# Nanobody substitutions against a GIY-YIG nuclease family protein

The target was a GIY-YIG nuclease family protein from Bacillales.

Target sequence: MREIDLLSFLDLFSSKVKGSLFLRGMKTNIETLRMDNSFIEEIKNECGIYYFIQDEQIVYVGRALPSVGLKSRILNQINAFGDTKWDTVINDNKTEIGVIIFEDFDQWYFISALEHFLIEKLERPIFNKRC

Starting nanobody, numbered sequentially: QVQLVESGGGLVQAGGSLRLSCAASGLTVSTYTMGWFRQAPGKEREFVAAINNFGYTGYADSVKGRFTISRDNSKNTQYLQMNSLKPEDTAVYYCAARDGILLRDEGRYDYWGQGTQVTVSS

Co-folded model of the target and the binder:
């Protein structure tokens, strides 16, 4: 399933929440991320959802709670070792990384629910089969 | 100062087409979520269409397949192409803008135009 599907499911999730969700989105790719710190600096104090896109397909969805943060989670994923299939994702310079930032700290309780909702609606991306 | 100015409204026969424009100043349309809402007499204002900074578009069910939202970043302008118009589409159409990526939550739109009248005669 593609990024446009994720965005549509985000809209659907938001429709099930009483009140407004305060979500911001950003996107980069592996090549840009390795050449320029601006993306990492923008998210260094942020929490929410992150996702990886390879060949126009969402291959992984993860979460970063306020206690850990998006920067730490993403750096851990792109520096992971010991899975030869995951290495094909993070060694592809065109692999994209998107984030959905929860701008209202009081809404952090929804982060794990949104992650699970997206994984189910996206029909369990290839690297989420065990979540 | 953010200003949104709608144009392109008017009177059109059922089955006809109109293209609405929303020229923006004080914000960049490519970095905002840009939307269209409408209000018919005696009714609540309703979501019509929006496009976010990722280029993701959403439409109300009543207009899906007939209306197309787009933007021209070089002119800092968004557009609503309205085809196969029906008398039920008669309303004041408002351009609106918000930060963030969600499309439908009217209460999160911080900037609004003055509206343009669209009248579809049978």
């Amino acid at each position: 399933m593609r990024e446009i599907d994720l965005l549509s499911f985000l809209d659907l999730f938001s429709s099930k929440v009483k009140g407004s969700l305060f979500l911001r989105g950003m996107k980069t790719n592996i090549e840009t991320l390795r050449m320029d710190n601006s993306f990492i600096e923008e998210i260094k104090n942020e929490c929410g959802i992150y996702y990886f896109i390879q060949d126009e397909q969402i291959v992984y969805v993860g979460r970063a709670l306020p206690s850990v943060g998006l920067k730490s989670r993403i750096l851990n994923q792109i520096n992971a070792f010991g899975d030869t299939k995951w290495d094909t994702v993070i060694n592809d310079n065109k692999t994209e990384i998107g984030v959905i930032i929860f701008e209202d700290f009081d809404q952090w309780y929804f982060i794990s629910a949104l992650e699970h909702f997206l994984i189910e609606k996206l029909e369990r991306p290839i690297f989420n089969k065990r979540c | 100062q953010v200003q949104l100015v709608e144009s392109g409204g008017g009177l059109v026969q059922a089955g006809g087409s109109l293209r609405l424009s929303c020229a923006a100043s004080g914000l960049t349309v490519s970095t905002y979520t840009m939307g269209w809402f409408r209000q018919a007499p005696g009714k609540e204002r309703e979501f019509v269409a929006a496009i976010n900074n990722f280029g993701y578009t959403g439409y109300a069910d009543s207009v899906k397949g007939r209306f197309t939202i787009s933007r021209d970043n070089s002119k800092n302008t968004q557009y609503l192409q309205m085809n196969s118009l029906k008398p039920e589409d008669t309303a004041v159409y408002y351009c609106a803008a918000r930060d963030g990526i969600l499309l439908r939550d009217e209460g999160r739109y911080d900037y609004w135009g003055q509206g343009t009248q669209v009248t579809v005669s049978s």

Every structure and every gain, loss or lack of change described here was computed, not measured.

## Round 1: tyrosine in place of Phe54, proline in place of Ile101

In CDR2, Phe54 rested on target Leu7, Gly25 and Met26. In CDR3, Ile101 lay among several target residues and hydrogen-bonded to target Leu23, backbone to backbone. The variant ranked far lower, with no reliable pose. Proline lacks an amide hydrogen and may have disrupted that pairing, though the tyrosine could also have contributed.

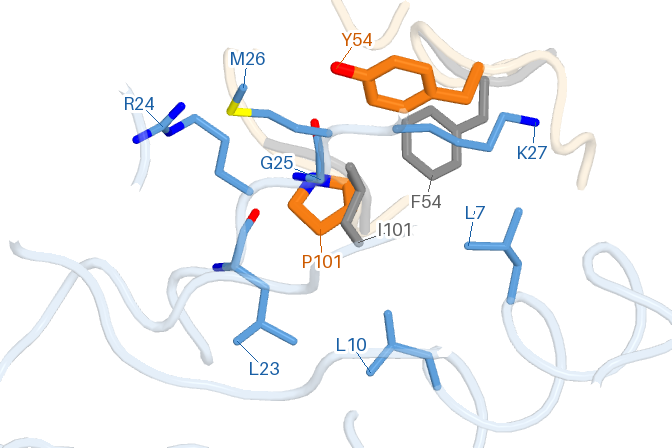
Tyr54 and Pro101 overlaid on the earlier pose near target Leu7 and Leu23, with old side chains gray, new ones orange and target residues blue. The close-ups each come from a single predicted structure, whose polar contacts are dashed; some don't hold up in repeat predictions, and the text doesn't count them.

## Round 2: arginine in place of Asp99, serine in place of Arg108

Within CDR3, Asp99 had no steady contact, while Arg108 lay against target Ser20 and Phe22. The modelled interface improved, and this became the template. Ser108 only grazed target Ser20 and Arg99 found no partner, but the binder's Arg104 now engaged target Asp11. The loop may have settled differently.

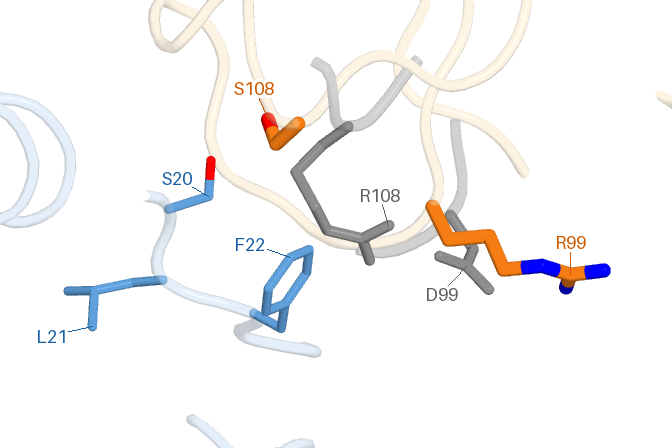
Ser108 and Arg99, with target Ser20, Leu21 and Phe22.

## Round 3: methionine in place of Tyr56, arginine in place of Thr57

Tyr56 of CDR2 covered Ile4, Leu7 and Ser8 on a target helix; Thr57 made no lasting contact. The pair was predicted to weaken binding greatly. No dependable pose emerged to explain why.

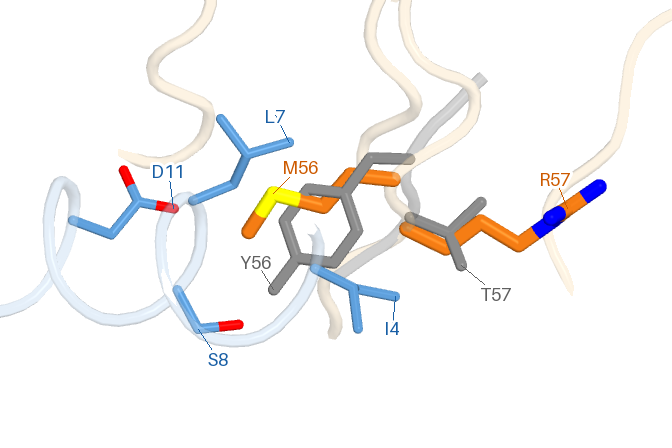
Met56 and Arg57, with target Ile4, Leu7, Ser8 and Asp11.

## Round 4: methionine in place of Tyr56, arginine in place of Thr57, glutamine in place of Arg98

The same pair was joined by a substitution at CDR3's Arg98, which brushed target Leu21. This was a far better predicted binder and became the template. Met56 covered the same helical patch, Phe54 reached target Glu3, and Ile101 traded target Leu10 and Ile100 for Leu7. Only Gln98 distinguished this variant from round 3, yet it had no steady contact. It probably acted indirectly, perhaps through loop shape or reduced positive charge.

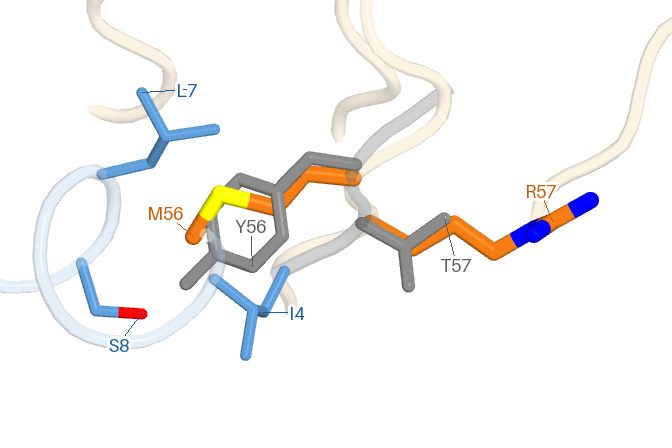
Met56 and Arg57, with target Ile4, Leu7 and Ser8.

## Round 5: tyrosine in place of Phe54, serine in place of Arg104, lysine in place of Ser108

Phe54 now spanned target Glu3, Leu7 and Gly25 through Lys27. Arg104 held target Asp11, and Ser108 hydrogen-bonded to the target's Leu21 backbone. The variant ranked far lower and could not be placed with confidence. As in round 1, it carried Tyr54, whose hydroxyl may be costly to bury.

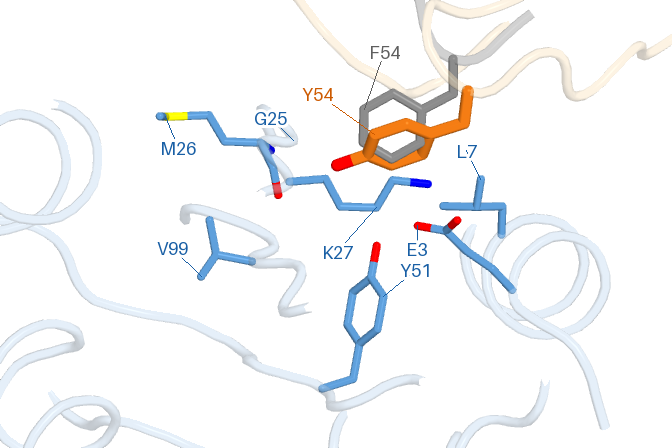
Tyr54, with target Glu3, Leu7 and Gly25 through Lys27.

## Round 6: valine in place of Asn53, lysine in place of Arg104, glutamine in place of Ser108

CDR2's Asn53 skimmed target Gly25, while Arg104 and Ser108 bonded to target Asp11 and Leu21 respectively. The modelled interface deteriorated sharply. Gln108 kept its hydrogen bond, but Val53 and Lys104 made no steady contact, and Ile101 left target Leu7. A looser hold on the helix was a plausible cause.

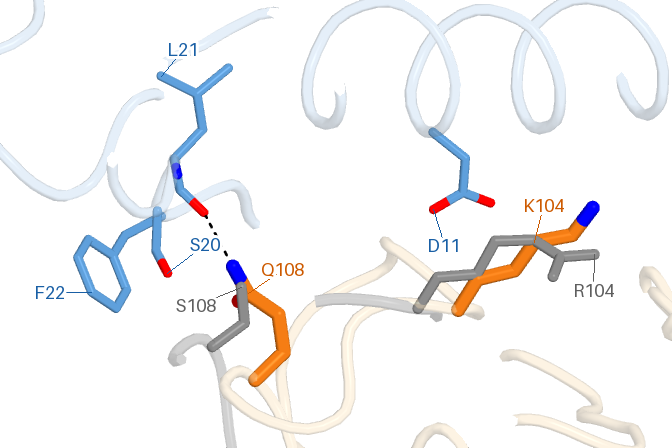
Gln108 and Lys104, with target Asp11 and Ser20 through Phe22.

## Round 7: tyrosine in place of Met56, arginine in place of Gln98, isoleucine in place of Leu103

Met56 sat on the target helix, Gln98 had no steady partner, and Leu103 of CDR3 bonded through its backbone to target Asp11. Predicted binding weakened greatly. Tyr56 and Ile103 preserved those contacts, but Ser108 lost its bond to target Leu21. Restoring Arg98, which grazed target Leu21 and Leu23, may have undone the gain of round 4.

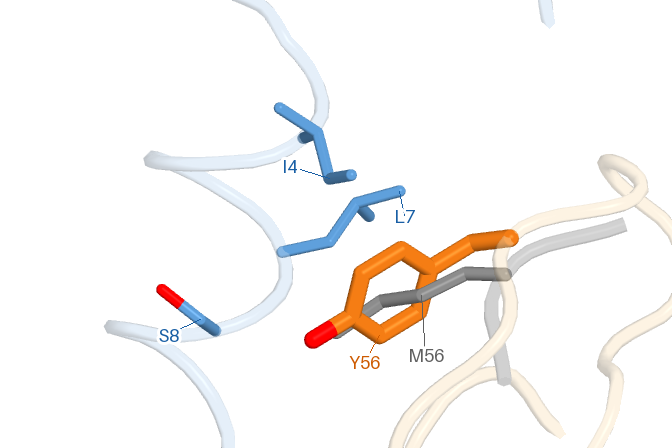
Tyr56, with target Ile4, Leu7 and Ser8.

## Round 8: glycine in place of Phe54, phenylalanine in place of Arg99

Phe54 bridged the target's helix and strand, whereas Arg99 just reached target Arg24. The result was a much poorer predicted binder, without a reliable pose. Removing the bridging ring was the likelier cause, though it was not tested alone.

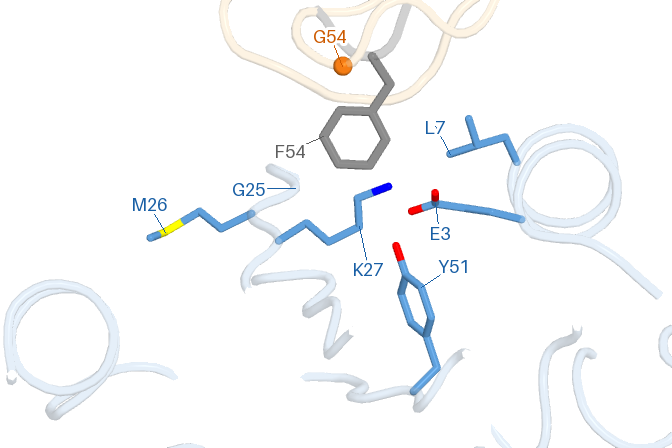
Gly54, with target Glu3, Leu7 and Gly25 through Lys27.

## Round 9: tyrosine in place of Met56, arginine in place of Ser108, lysine in place of Asp110

Met56 contacted the target helix and Ser108 the target's Leu21 backbone; CDR3's Asp110 had no steady partner. The variant ranked lower. Arg108 kept the backbone bond and added target Ser14 and Phe22. However, Tyr56 missed target Ser8, Leu102 left target Ser14 and Leu21, and Leu103 released target Asp11. The long arginine may have displaced its neighbours.

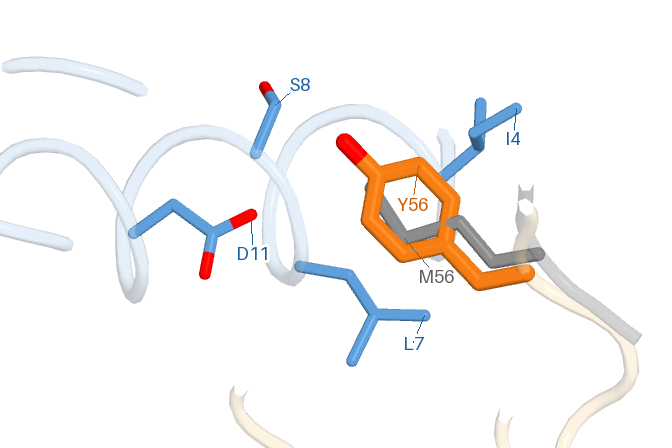
Tyr56, with target Ile4, Leu7, Ser8 and Asp11.

## Round 10: tyrosine in place of Phe54, tryptophan in place of Met56

Both original residues leaned on target Leu7, with Phe54 also reaching the strand. The modelled interface deteriorated badly. Trp56 extended to target Asp11, but Tyr54 retained only Leu7. The extra bulk seemed to cost CDR2 its bridge to the strand.

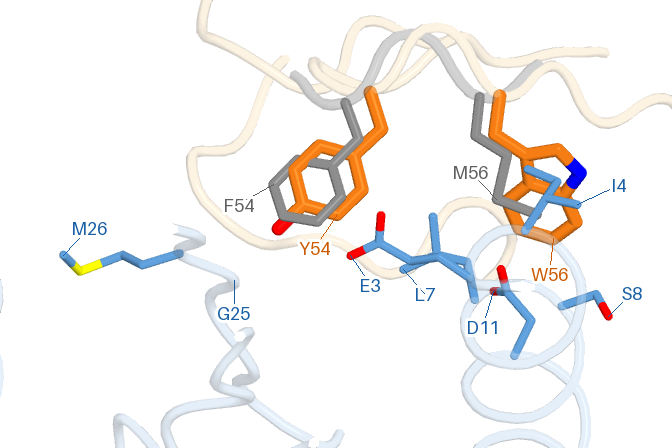
Tyr54 and Trp56, with target Leu7, Asp11, Gly25 and Met26.

## Round 11: glutamine in place of Arg99, tyrosine in place of Ile101, phenylalanine in place of Leu102

Arg99 grazed target Arg24, Ile101 touched target Leu7 and Leu23, and Leu102 nestled among target Leu10, Asp11, Ser14, Leu21 and Leu23. This variant ranked far lower. The nanobody adopted a different pose, with Tyr101 near target Ile40 and Phe102 near target Ile78. Two aromatic rings probably overfilled the original site.

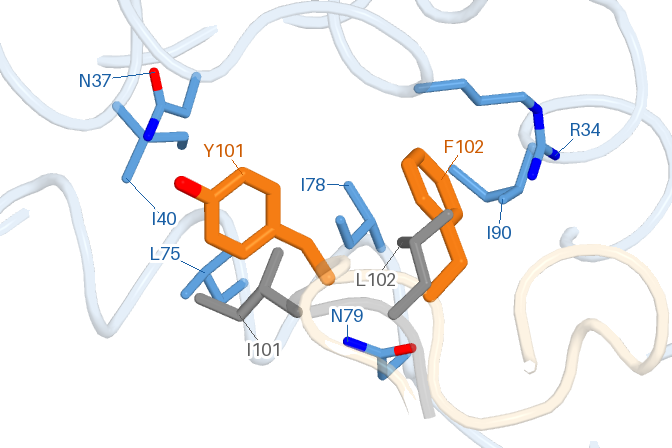
Phe102 and Tyr101, with the old binder overlaid on the new pose near target Ile40, Leu75 and Ile78.

## Round 12: tyrosine in place of Asn53, threonine in place of Ser108, lysine in place of Asp110

Asn53 hardly reached target Gly25, Ser108 bonded to target Leu21, and Asp110 had no steady contact. The substitutions were predicted to strengthen binding, giving a new template. Tyr53 lay on target Gly25 and hydrogen-bonded to its backbone, which glycine leaves accessible. Thr108 exchanged the Leu21 bond for contact with target Phe22, plausibly helped by its methyl group. Lys110 found no partner, and no substitution could be credited alone.

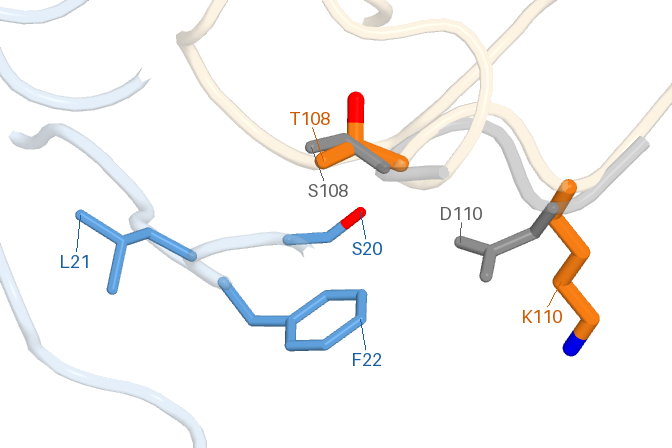
Thr108 and Lys110, with target Ser20, Leu21 and Phe22.

## Round 13: glycine in place of Tyr53, tryptophan in place of Phe54, glutamine in place of Arg104

Tyr53 and Phe54 shared target Gly25, and Arg104 engaged target Asp11. Predicted binding weakened greatly. Gln104 kept the Asp11 contacts, but Gly53 lost its hold and Trp54 missed target Glu3, pointing to CDR2 as the likelier cause.

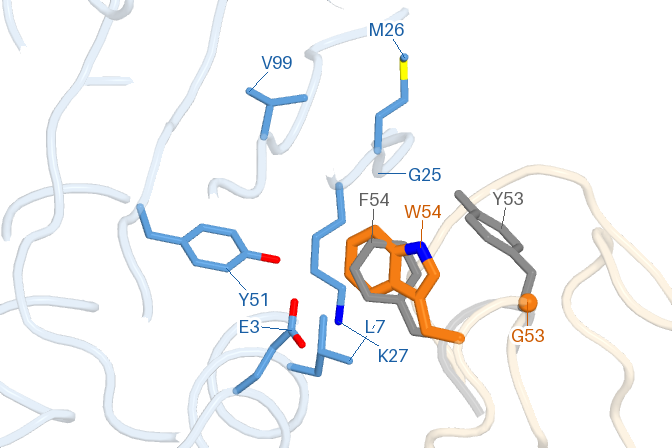
Trp54 and Gly53, with target Glu3, Leu7 and Gly25 through Lys27.

## Round 14: tyrosine in place of both Arg104 and Thr108

Arg104 bonded through its backbone to target Asp11, and Thr108 touched target Phe22. The variant was a far poorer predicted binder. Tyr104 still touched Asp11 but without the bond, Tyr108 met target Ser20 instead, and Leu102 lost target Ser14. The rings may have unseated CDR3.

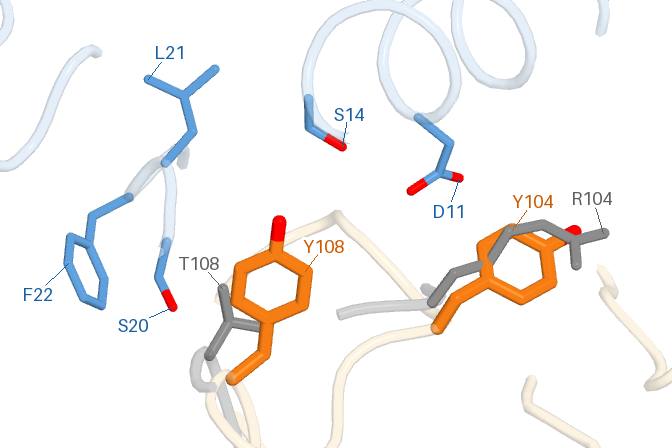
Tyr108 and Tyr104, with target Asp11, Ser20 and Phe22.

## Round 15: valine in place of Phe54, phenylalanine in place of Gly100, glutamine in place of Asp105

Phe54 spanned helix and strand; in CDR3, Gly100 skimmed target Leu23 and Asp105 hydrogen-bonded to target Ser20. The design ranked far lower. Phe100 gained target Phe22 through Arg24 and Glu103, and Gln105 bonded to target Leu21. But Val54 scarcely reached target Leu7, and Arg104 lost its bond to target Asp11. Valine was probably too short for the bridge.

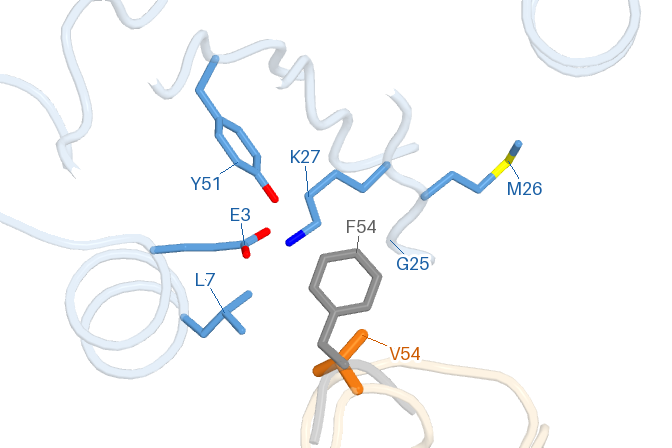
Val54, with target Glu3, Leu7 and Gly25 through Lys27.

## Round 16: serine in place of Tyr53, asparagine in place of Arg104, arginine in place of Thr108

The original residues contacted target Gly25, Asp11 and Phe22, respectively. The modelled interface deteriorated sharply. Ser53 and Asn104, perhaps too short, made no steady contact. Arg108 repeated its round 9 contacts, and Leu102 again lost target Ser14.

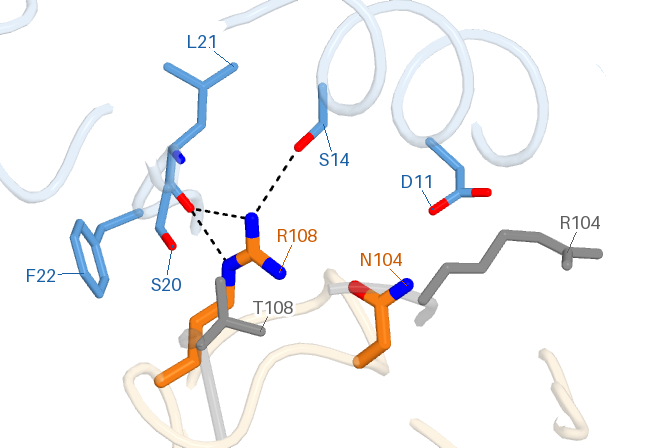
Arg108 and Asn104, with target Asp11, Ser14, Leu21 and Phe22.

## Round 17: lysine in place of Arg104, threonine in place of Gly107, valine in place of Thr108

Arg104 held target Asp11, CDR3's Gly107 brushed target Ser20 and Phe22, and Thr108 rested on that Phe22. The variant ranked lower. Lys104 and Val108 preserved their predecessors' contacts, and Thr107 bonded to target Ser20. Beyond Ile101 leaving target Leu7, the contacts explained little.

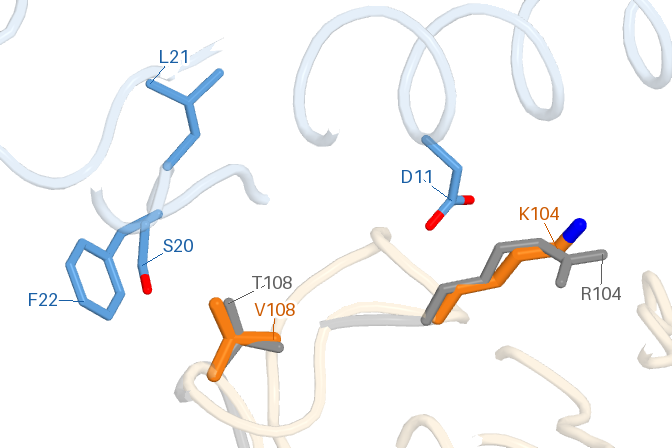
Val108 and Lys104, with target Asp11 and Ser20 through Phe22.

## Round 18: serine in place of Tyr53, phenylalanine in place of Leu102

Tyr53 bonded to target Gly25, and Leu102 sat between the target's helix and Leu23. Predicted binding weakened greatly. Ser53 only grazed Gly25. Phe102 kept leucine's partners and Arg99 gained a salt bridge to target Glu103, but Phe54, Met56 and Ile101 each lost a contact. The larger ring may have wedged the surfaces apart, compounding the loss of Tyr53.

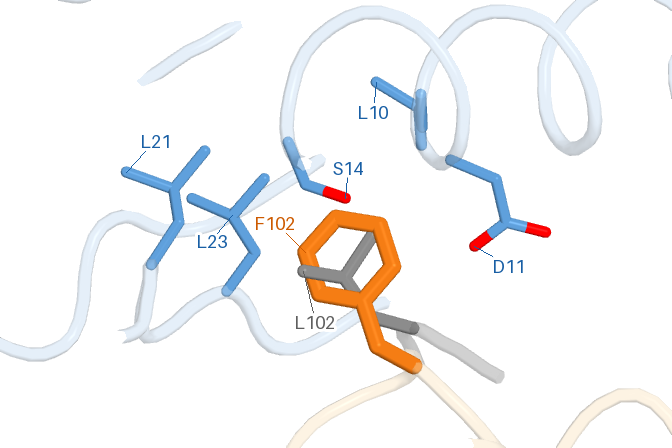
Phe102, with target Leu10, Asp11, Ser14, Leu21 and Leu23.

## What this target wants from a binder

The round 12 template was best overall, ranking far above the start with a confidently predicted interface. It carried Tyr53, Met56, Arg57, Gln98, Arg99, Thr108 and Lys110.

Final sequence: QVQLVESGGGLVQAGGSLRLSCAASGLTVSTYTMGWFRQAPGKEREFVAAINYFGMRGYADSVKGRFTISRDNSKNTQYLQMNSLKPEDTAVYYCAAQRGILLRDEGTYKYWGQGTQVTVSS

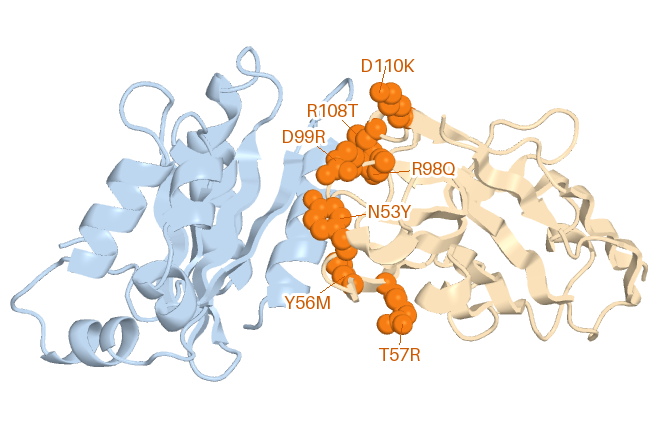
The final complex, with the target pale blue, the binder pale orange and side chains that differ from the start as orange spheres.

In CDR2, the predictions favored tyrosine at 53 against the target's Gly25 backbone, phenylalanine at 54 bridging helix and strand, and flexible methionine at 56 over target Ile4, Leu7 and Ser8.

In CDR3, they favored aliphatic Ile101 and Leu102 between helix and strand, with Ile101 paired to the target's Leu23 backbone. The backbones of Leu103 and Arg104 bonded to target Asp11, Asp105 to target Ser20, and compact Thr108 rested on target Phe22. Glutamine was preferred to arginine at 98 when Met56 and Arg57 were present, despite making no steady contact.

The predictions argued against replacing Phe54 or Arg104, shrinking Tyr53, and placing aromatics at 101 or 102 or bulky residues at 108, although these substitutions always came with others. New contacts at the edges rarely made up for a weaker modelled hold on the central helix and strand.